Designing a minibinder for a Hexamita inflata NADPH oxidoreductase

The target is an NADPH oxidoreductase from Hexamita inflata, possibly a single domain of it. Its site comprises an exposed β-strand edge with neighbouring loops and helices. Nothing here was measured in the laboratory: structures and binding effects alike are computational predictions.

Target sequence: MKTLVIVFHPKYSESVRNKMIIDQLQNRENVTVRIIQGPVDVQTERDVLKQFERIVFQYPVYWWAMPAVGKSYLETVVNTETEVLANKKIKIVQTLGSGRGGYGTRDMQVMKTIWEVITDFCRAKLEEQVFFYANDSAEVARKIATDLAK

Starting 67-residue binder: MAKRRGNIVVTDPNMTAAEFFEYIREYRARRSEYRRLARARGIDPEEKPFEDDPKGEGERQIEELRR

Backbone model:
Amino acid sequence: MKTLVIVFHPKYSESVRNKMIIDQLQNRENVTVRIIQGPVDVQTERDVLKQFERIVFQYPVYWWAMPAVGKSYLETVVNTETEVLANKKIKIVQTLGSGRGGYGTRDMQVMKTIWEVITDFCRAKLEEQVFFYANDSAEVARKIATDLAK
Amino acid sequence: MAKRRGNIVVTDPNMTAAEFFEYIREYRARRSEYRRLARARGIDPEEKPFEDDPKGEGERQIEELRR
């Protein structure tokens, strides 16, 4: 399956947890990674998205949501042409700044439900949403990456 | 971080879709050539994978196999 992993991060060079996952994708067959740190050309992104059947959105969680660059991406690339995601498989990977005990049920619901709504609206097929916690091991990151590369 | 490392690309606003896909096509060609040469030399490319990075390691791997 042809998979595009889109990483939203305002300064990816400083990322620890997202790199733990993304570095495992280097040179994997059928996976392409685009790292988005700021403004994009809208038509370029739409043209790229059209070529992939499966999209992964990955980002660190800021204030229970994606970074500002990710929100801007959705507002400009998708919001005016939701068809770019229609019938695609969408997987979400969110990296967290605290360990598993630092998040309650309501925290997790906020971070997950928004994607259920977005993908329903875009007529996309939401896959299992994934969280990578602070202090999760490199083995956990490797398992996540293996699932992204399927 | 370097802007391109194998199949991992840091975008910028001036990169067109055509430029992006041409880079990916070229990368895949280098990966395919490495794997072909490695197999011809009895090297399992799953055990010694292609390591395309900004320091030119992928091109070095190919050059060494052609010797």

Every mutation is made in the binder, and each trial is built on and compared with the incumbent, the best design so far.

1. What follows from changing isoleucine 8 to alanine? The mutation is predicted to impair binding. From the binder's strand, Ile8 packs against the target's Ile22, Gln26, Val33 and Ile35, whereas alanine reaches only Val33. A methyl group is probably too small to cover this largely hydrophobic patch, and Ile8 stays.

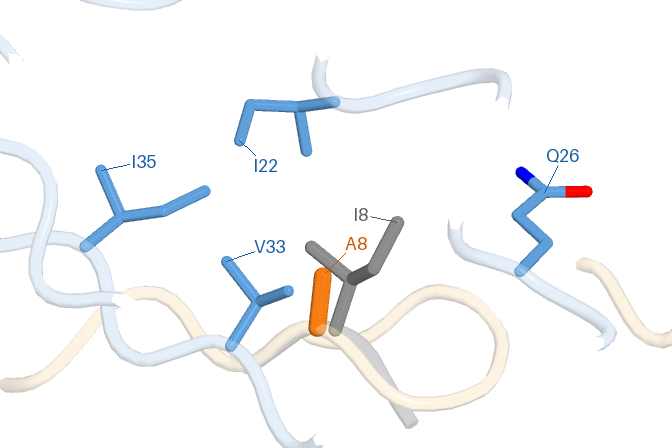
Isoleucine 8 to alanine, with the old side chain gray, the new one orange, and target Ile22, Gln26, Val33 and Ile35 blue. These views use one predicted model apiece and draw its polar contacts as dashes; the text goes by what most predictions agree on, which may be fewer bonds.

2. How does the binder fare with threonine 11 to glutamine, proline 13 to arginine and phenylalanine 21 to leucine? Predicted binding is essentially unchanged. Loop residue Gln11 adds packing on target Ile36 but loses threonine's side-chain hydrogen bond to the Ile35 backbone. Arg13 finds no lasting partner, and helical Leu21 keeps target Gln51 while giving up Val48 and Phe52. Gains and losses may cancel, and the incumbent stands.

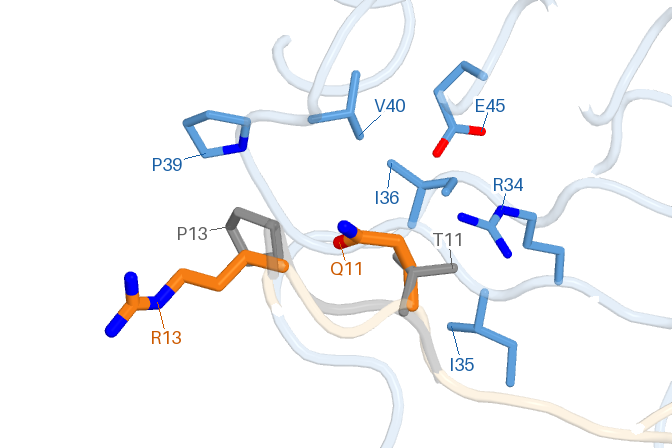
Threonine 11 to glutamine and proline 13 to arginine, with target Arg34, Ile35, Ile36 and Pro39.

3. What does glutamate 51 to alanine do? The design ranks level with the incumbent and is not kept. Either side chain only grazes target Asn27 from this binder loop, so there seems little to lose.

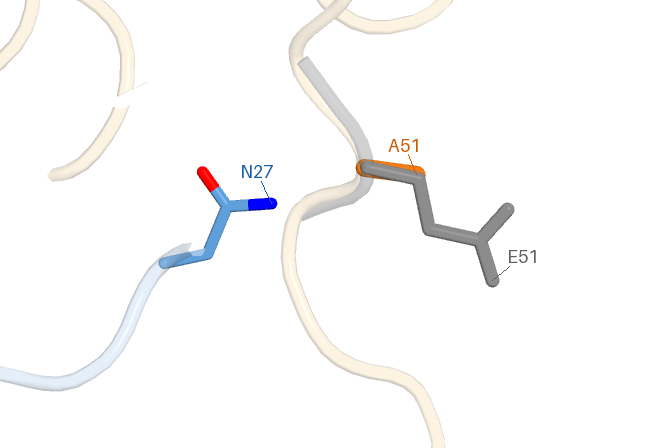
Glutamate 51 to alanine, with target Asn27.

4. What comes of threonine 11 to glutamine, phenylalanine 21 to leucine and arginine 31 to tyrosine? Predicted affinity rises, and all three are carried forward. Gln11 and Leu21 behave as in trial 2. On the binder's helix, Tyr31 lies against target Asn27, replacing arginine's hydrogen bond to that residue's backbone and its packing on Glu29. Binder Arg35 gains a salt bridge to target Glu29. The comparison points toward Tyr31, but trial 2 also carried Arg13, so the credit is not isolated.

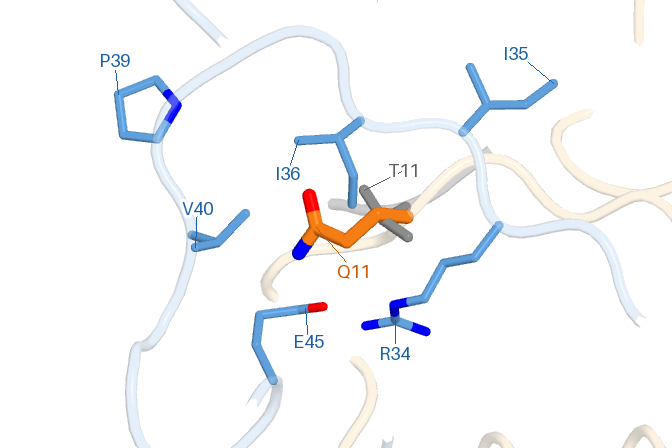
Threonine 11 to glutamine, with target Arg34, Ile35, Ile36 and Val40.

5. How does tyrosine 27 to histidine compare? It ranks better and joins the incumbent. Both helical side chains hydrogen-bond to target Asn27. Elsewhere, binder Asn7 gains packing on target Asn27 and a hydrogen bond to the target's Arg28 backbone, while binder Phe20 regains contact with target Arg34. The smaller ring may let its neighbours settle more closely.

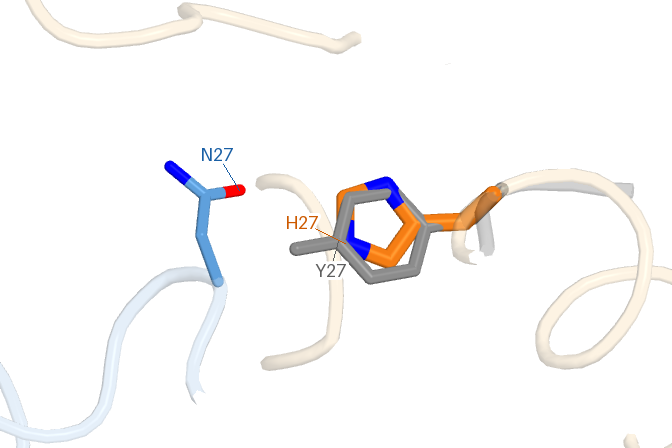
Tyrosine 27 to histidine, with target Asn27.

6. What is the effect of phenylalanine 20 to histidine? Predicted affinity falls sharply, and the mutation is dropped. Phe20 extends from the binder's helix onto the target's Thr32, Arg34 and Val48; with histidine, the binder cannot be placed reliably. A smaller, polar ring is presumably a poor match for the nonpolar parts of those side chains.

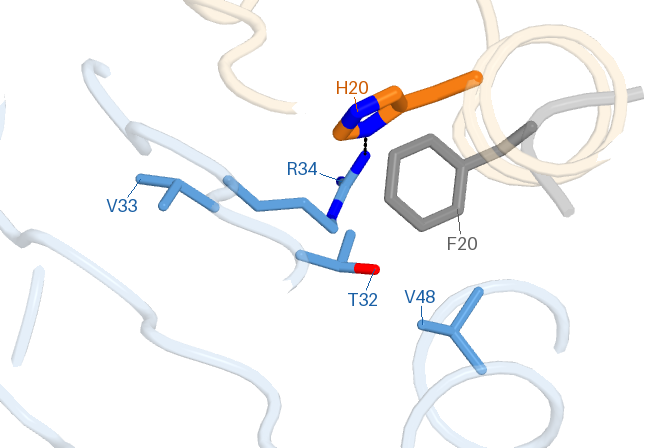
Phenylalanine 20 to histidine, with target Thr32, Val33, Arg34 and Val48.

7. Where do methionine 15 to tyrosine, alanine 17 to serine and phenylalanine 50 to proline leave the design? It ranks far lower, with no dependable model of the complex, and is discarded. In the incumbent, loop residue Met15 brushes target Thr44, helical Ala17 packs on target Asp47, and loop residue Phe50 both packs on and makes a backbone hydrogen bond to target Asn27. Proline could distort that loop, or serine weaken the helix, but the effects cannot be separated.

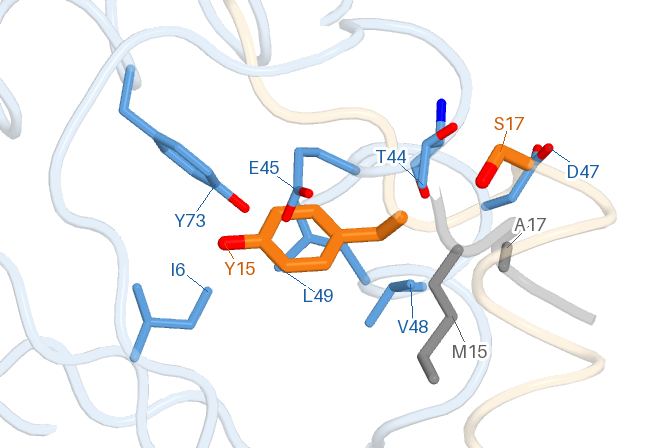
Methionine 15 to tyrosine and alanine 17 to serine, laid onto the earlier design's pose, with target Thr44, Glu45, Asp47 and Val48.

8. What happens with proline 54 to aspartate? Predicted binding is improved, and Asp54 is carried forward. Neither residue makes steady contact with the target from this loop, although binder Met1 now packs on target Ser13. The contacts do not really explain the gain; a change in the loop's shape or charge is one possibility.

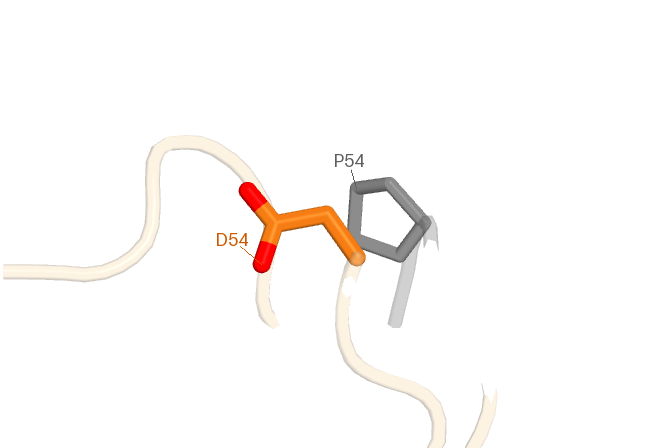
Proline 54 to aspartate, with no target residue near enough to draw.

9. How does asparagine 7 to aspartate rank? It ranks worse, so Asn7 remains. Just ahead of the binder's strand, asparagine hydrogen-bonds to the target backbone at Leu25, Asn27, Arg28 and Val31. Aspartate loses the bonds to Leu25 and Val31, along with packing on target Gln26 and Asn27. The likely reason is that an amide can donate hydrogen bonds to backbone carbonyls, while a charged carboxylate can only accept them.

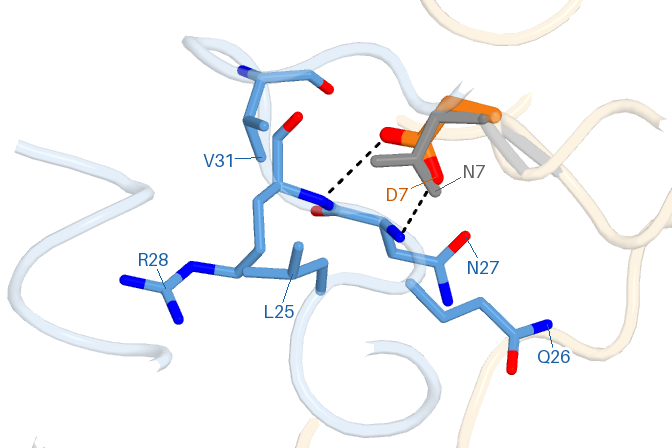
Asparagine 7 to aspartate, with target Leu25, Gln26, Asn27, Arg28 and Val31.

10. What results from valine 9 to isoleucine, tyrosine 31 to glutamine and phenylalanine 50 to tyrosine? Together they are predicted to impair binding severely, and none is kept. Ile9 preserves the strand pairing with target Val33 and Ile35, and Tyr50 preserves the backbone bond to target Asn27. Gln31 exchanges ring packing on Asn27 for a hydrogen bond to its backbone, and binder Leu21 loses the contact it has in the incumbent with target Phe52. Lost packing may contribute, but these modest shifts hardly account for so large a drop.

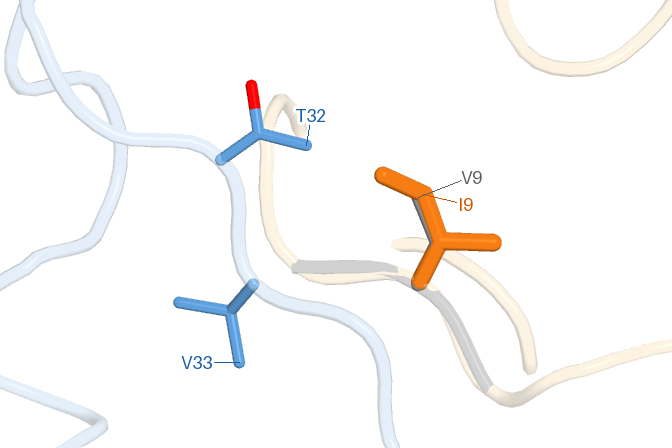
Valine 9 to isoleucine, with target Thr32 and Val33.

11. How do leucine 21 to valine, tyrosine 31 to glutamate and phenylalanine 50 to alanine fare? Predicted binding is greatly reduced, and the incumbent holds. Val21 trades target Phe52 for target Met1, Glu31 still rests on target Asn27, and Ala50 loses the backbone bond to it. Binder Arg28 also loses hydrogen bonds to target Thr32 and the Glu29 backbone. As in trial 10, the ring at position 31 is gone, but again its share is unknown.

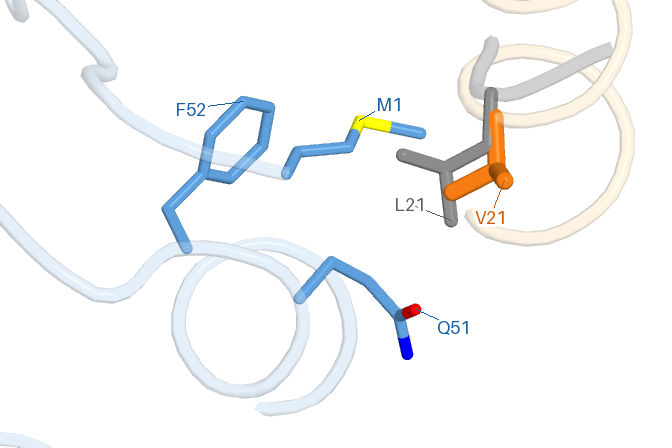
Leucine 21 to valine, with target Met1, Gln51 and Phe52.

12. What follows from glutamine 11 to arginine, isoleucine 24 to serine and arginine 28 to aspartate? The design ranks far worse, lacks a trustworthy binding position and is set aside. In the incumbent, Gln11 packs on target Arg34, Ile36 and Val40. Along the helix, Ile24 covers target Thr32, and Arg28 hydrogen-bonds to Thr32 and the target backbone at Glu29 and Val31. Any of the mutations could be responsible: Arg11 brings like charge toward Arg34, serine removes hydrophobic bulk, and aspartate lacks arginine's reach and donor groups.

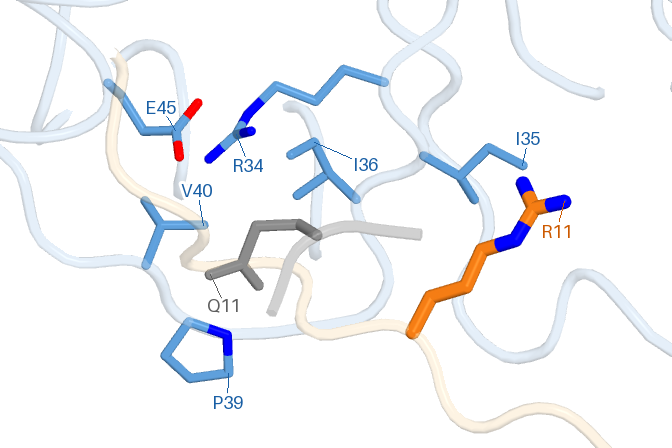
Glutamine 11 to arginine, laid onto the earlier design's pose, with target Arg34, Ile35, Ile36 and Val40.

13. What does glutamate 51 to glutamine change? Predicted affinity holds steady, and Glu51 is retained. In this incumbent the glutamate hydrogen-bonds to target Gln26, which glutamine merely skims. That bond appears to be worth little.

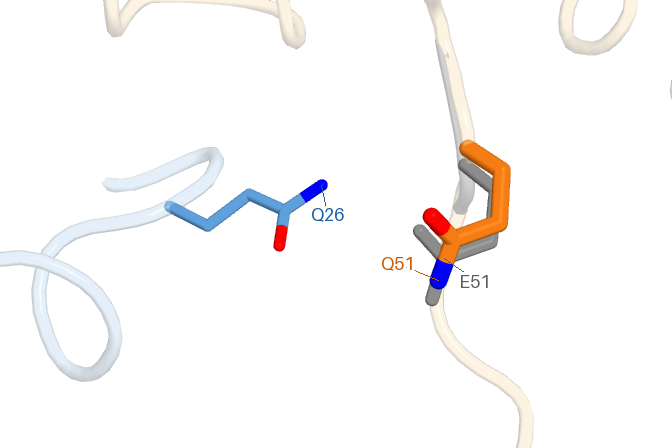
Glutamate 51 to glutamine, with target Gln26.

14. How does the binder respond to phenylalanine 20 to isoleucine? It ranks much lower, and Phe20 stays. Isoleucine loses target Thr32 and makes only glancing contact with target Arg34, Thr44 and Val48, while binder Gln11 loses its packing on Arg34 and Val40. Taken with trial 6, this suggests that neither hydrophobicity nor a ring suffices alone: the site seems to need a broad, nonpolar face.

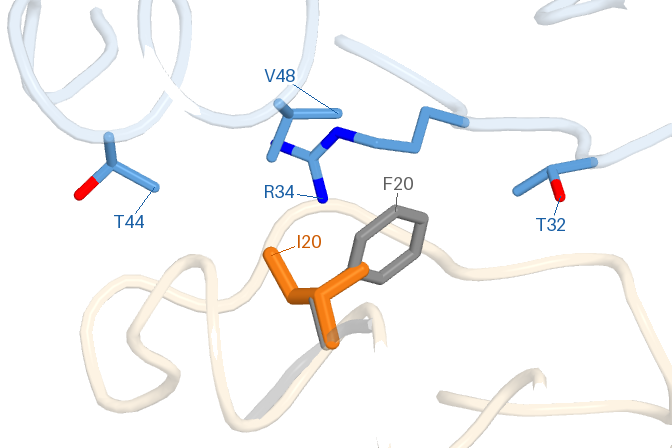
Phenylalanine 20 to isoleucine, with target Thr32, Arg34, Thr44 and Val48.

15. What comes of arginine 5 to lysine? Predicted binding is about the same, so the incumbent continues. From the binder's opening loop, Arg5 forms a salt bridge with target Asp23 and a hydrogen bond with target Gln26; lysine makes neither. Such bonds may yield little if water competes for them.

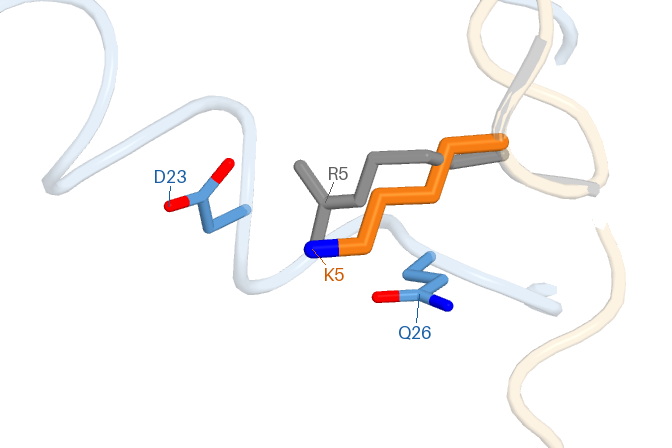
Arginine 5 to lysine, with target Asp23 and Gln26.

16. Where does arginine 5 to glutamine rank? It ranks alongside the incumbent and is not adopted. Gln5 packs on target Gln26 without arginine's polar bonds, suggesting that even the positive charge is dispensable.

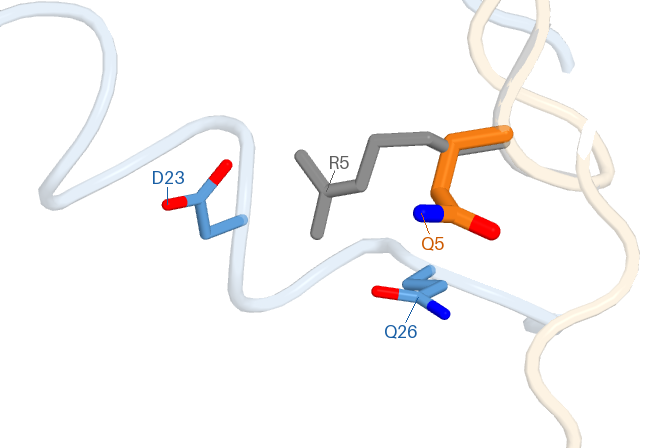
Arginine 5 to glutamine, with target Asp23 and Gln26.

17. What is the effect of glutamate 51 to threonine? Predicted affinity hardly moves, and the incumbent stays. Threonine gives up the hydrogen bond to target Gln26, while binder Arg5 gains packing there. As with alanine and glutamine, this side chain seems to matter little.

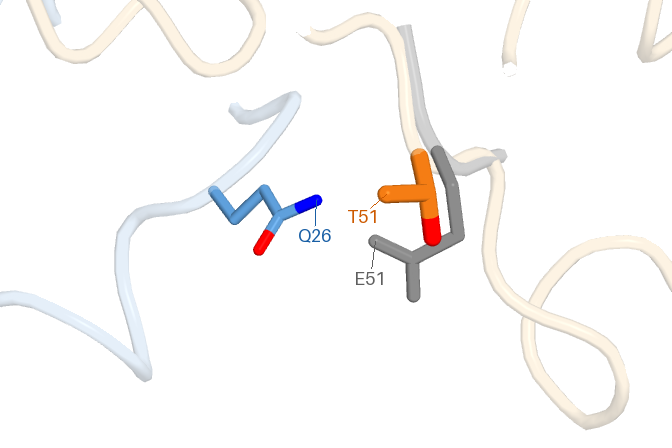
Glutamate 51 to threonine, with target Gln26.

The best design is the one from trial 8, carrying Gln11, Leu21, His27, Tyr31 and Asp54. It ranks far better than the start, and its interface is modelled with confidence.

Final binder: MAKRRGNIVVQDPNMTAAEFLEYIREHRARYSEYRRLARARGIDPEEKPFEDDDKGEGERQIEELRR

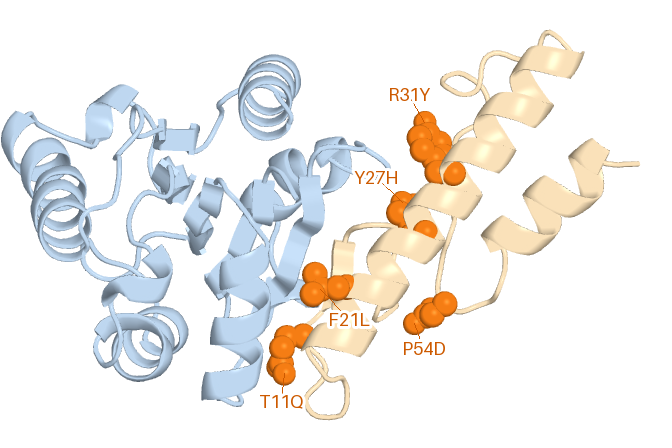
The whole final complex, with the target pale blue, the binder pale orange and the side chains that differ from the start as orange spheres.

The predictions favor a binder that pairs its backbone with target Val33 and Ile35 and lays a helix alongside. The clearest side-chain needs are a donor amide at binder position 7 for the target's Leu25 to Val31 backbone, a bulky hydrophobe at 8 for target Ile22 and Val33, and phenylalanine at 20 over target Thr32, Arg34 and Val48. Histidine at 27 and aspartate at 54 are also favored, apparently indirectly. Gln11, Leu21, Ile24, Arg28, Tyr31 and Phe50 contribute contacts, though they were changed only in groups, while positions 5 and 51 tolerate every substitution tried. The predictions argue against a carboxylate at 7, a small residue at 8, histidine or isoleucine at 20 and, less certainly, trading the ring at 31 for glutamine or glutamate.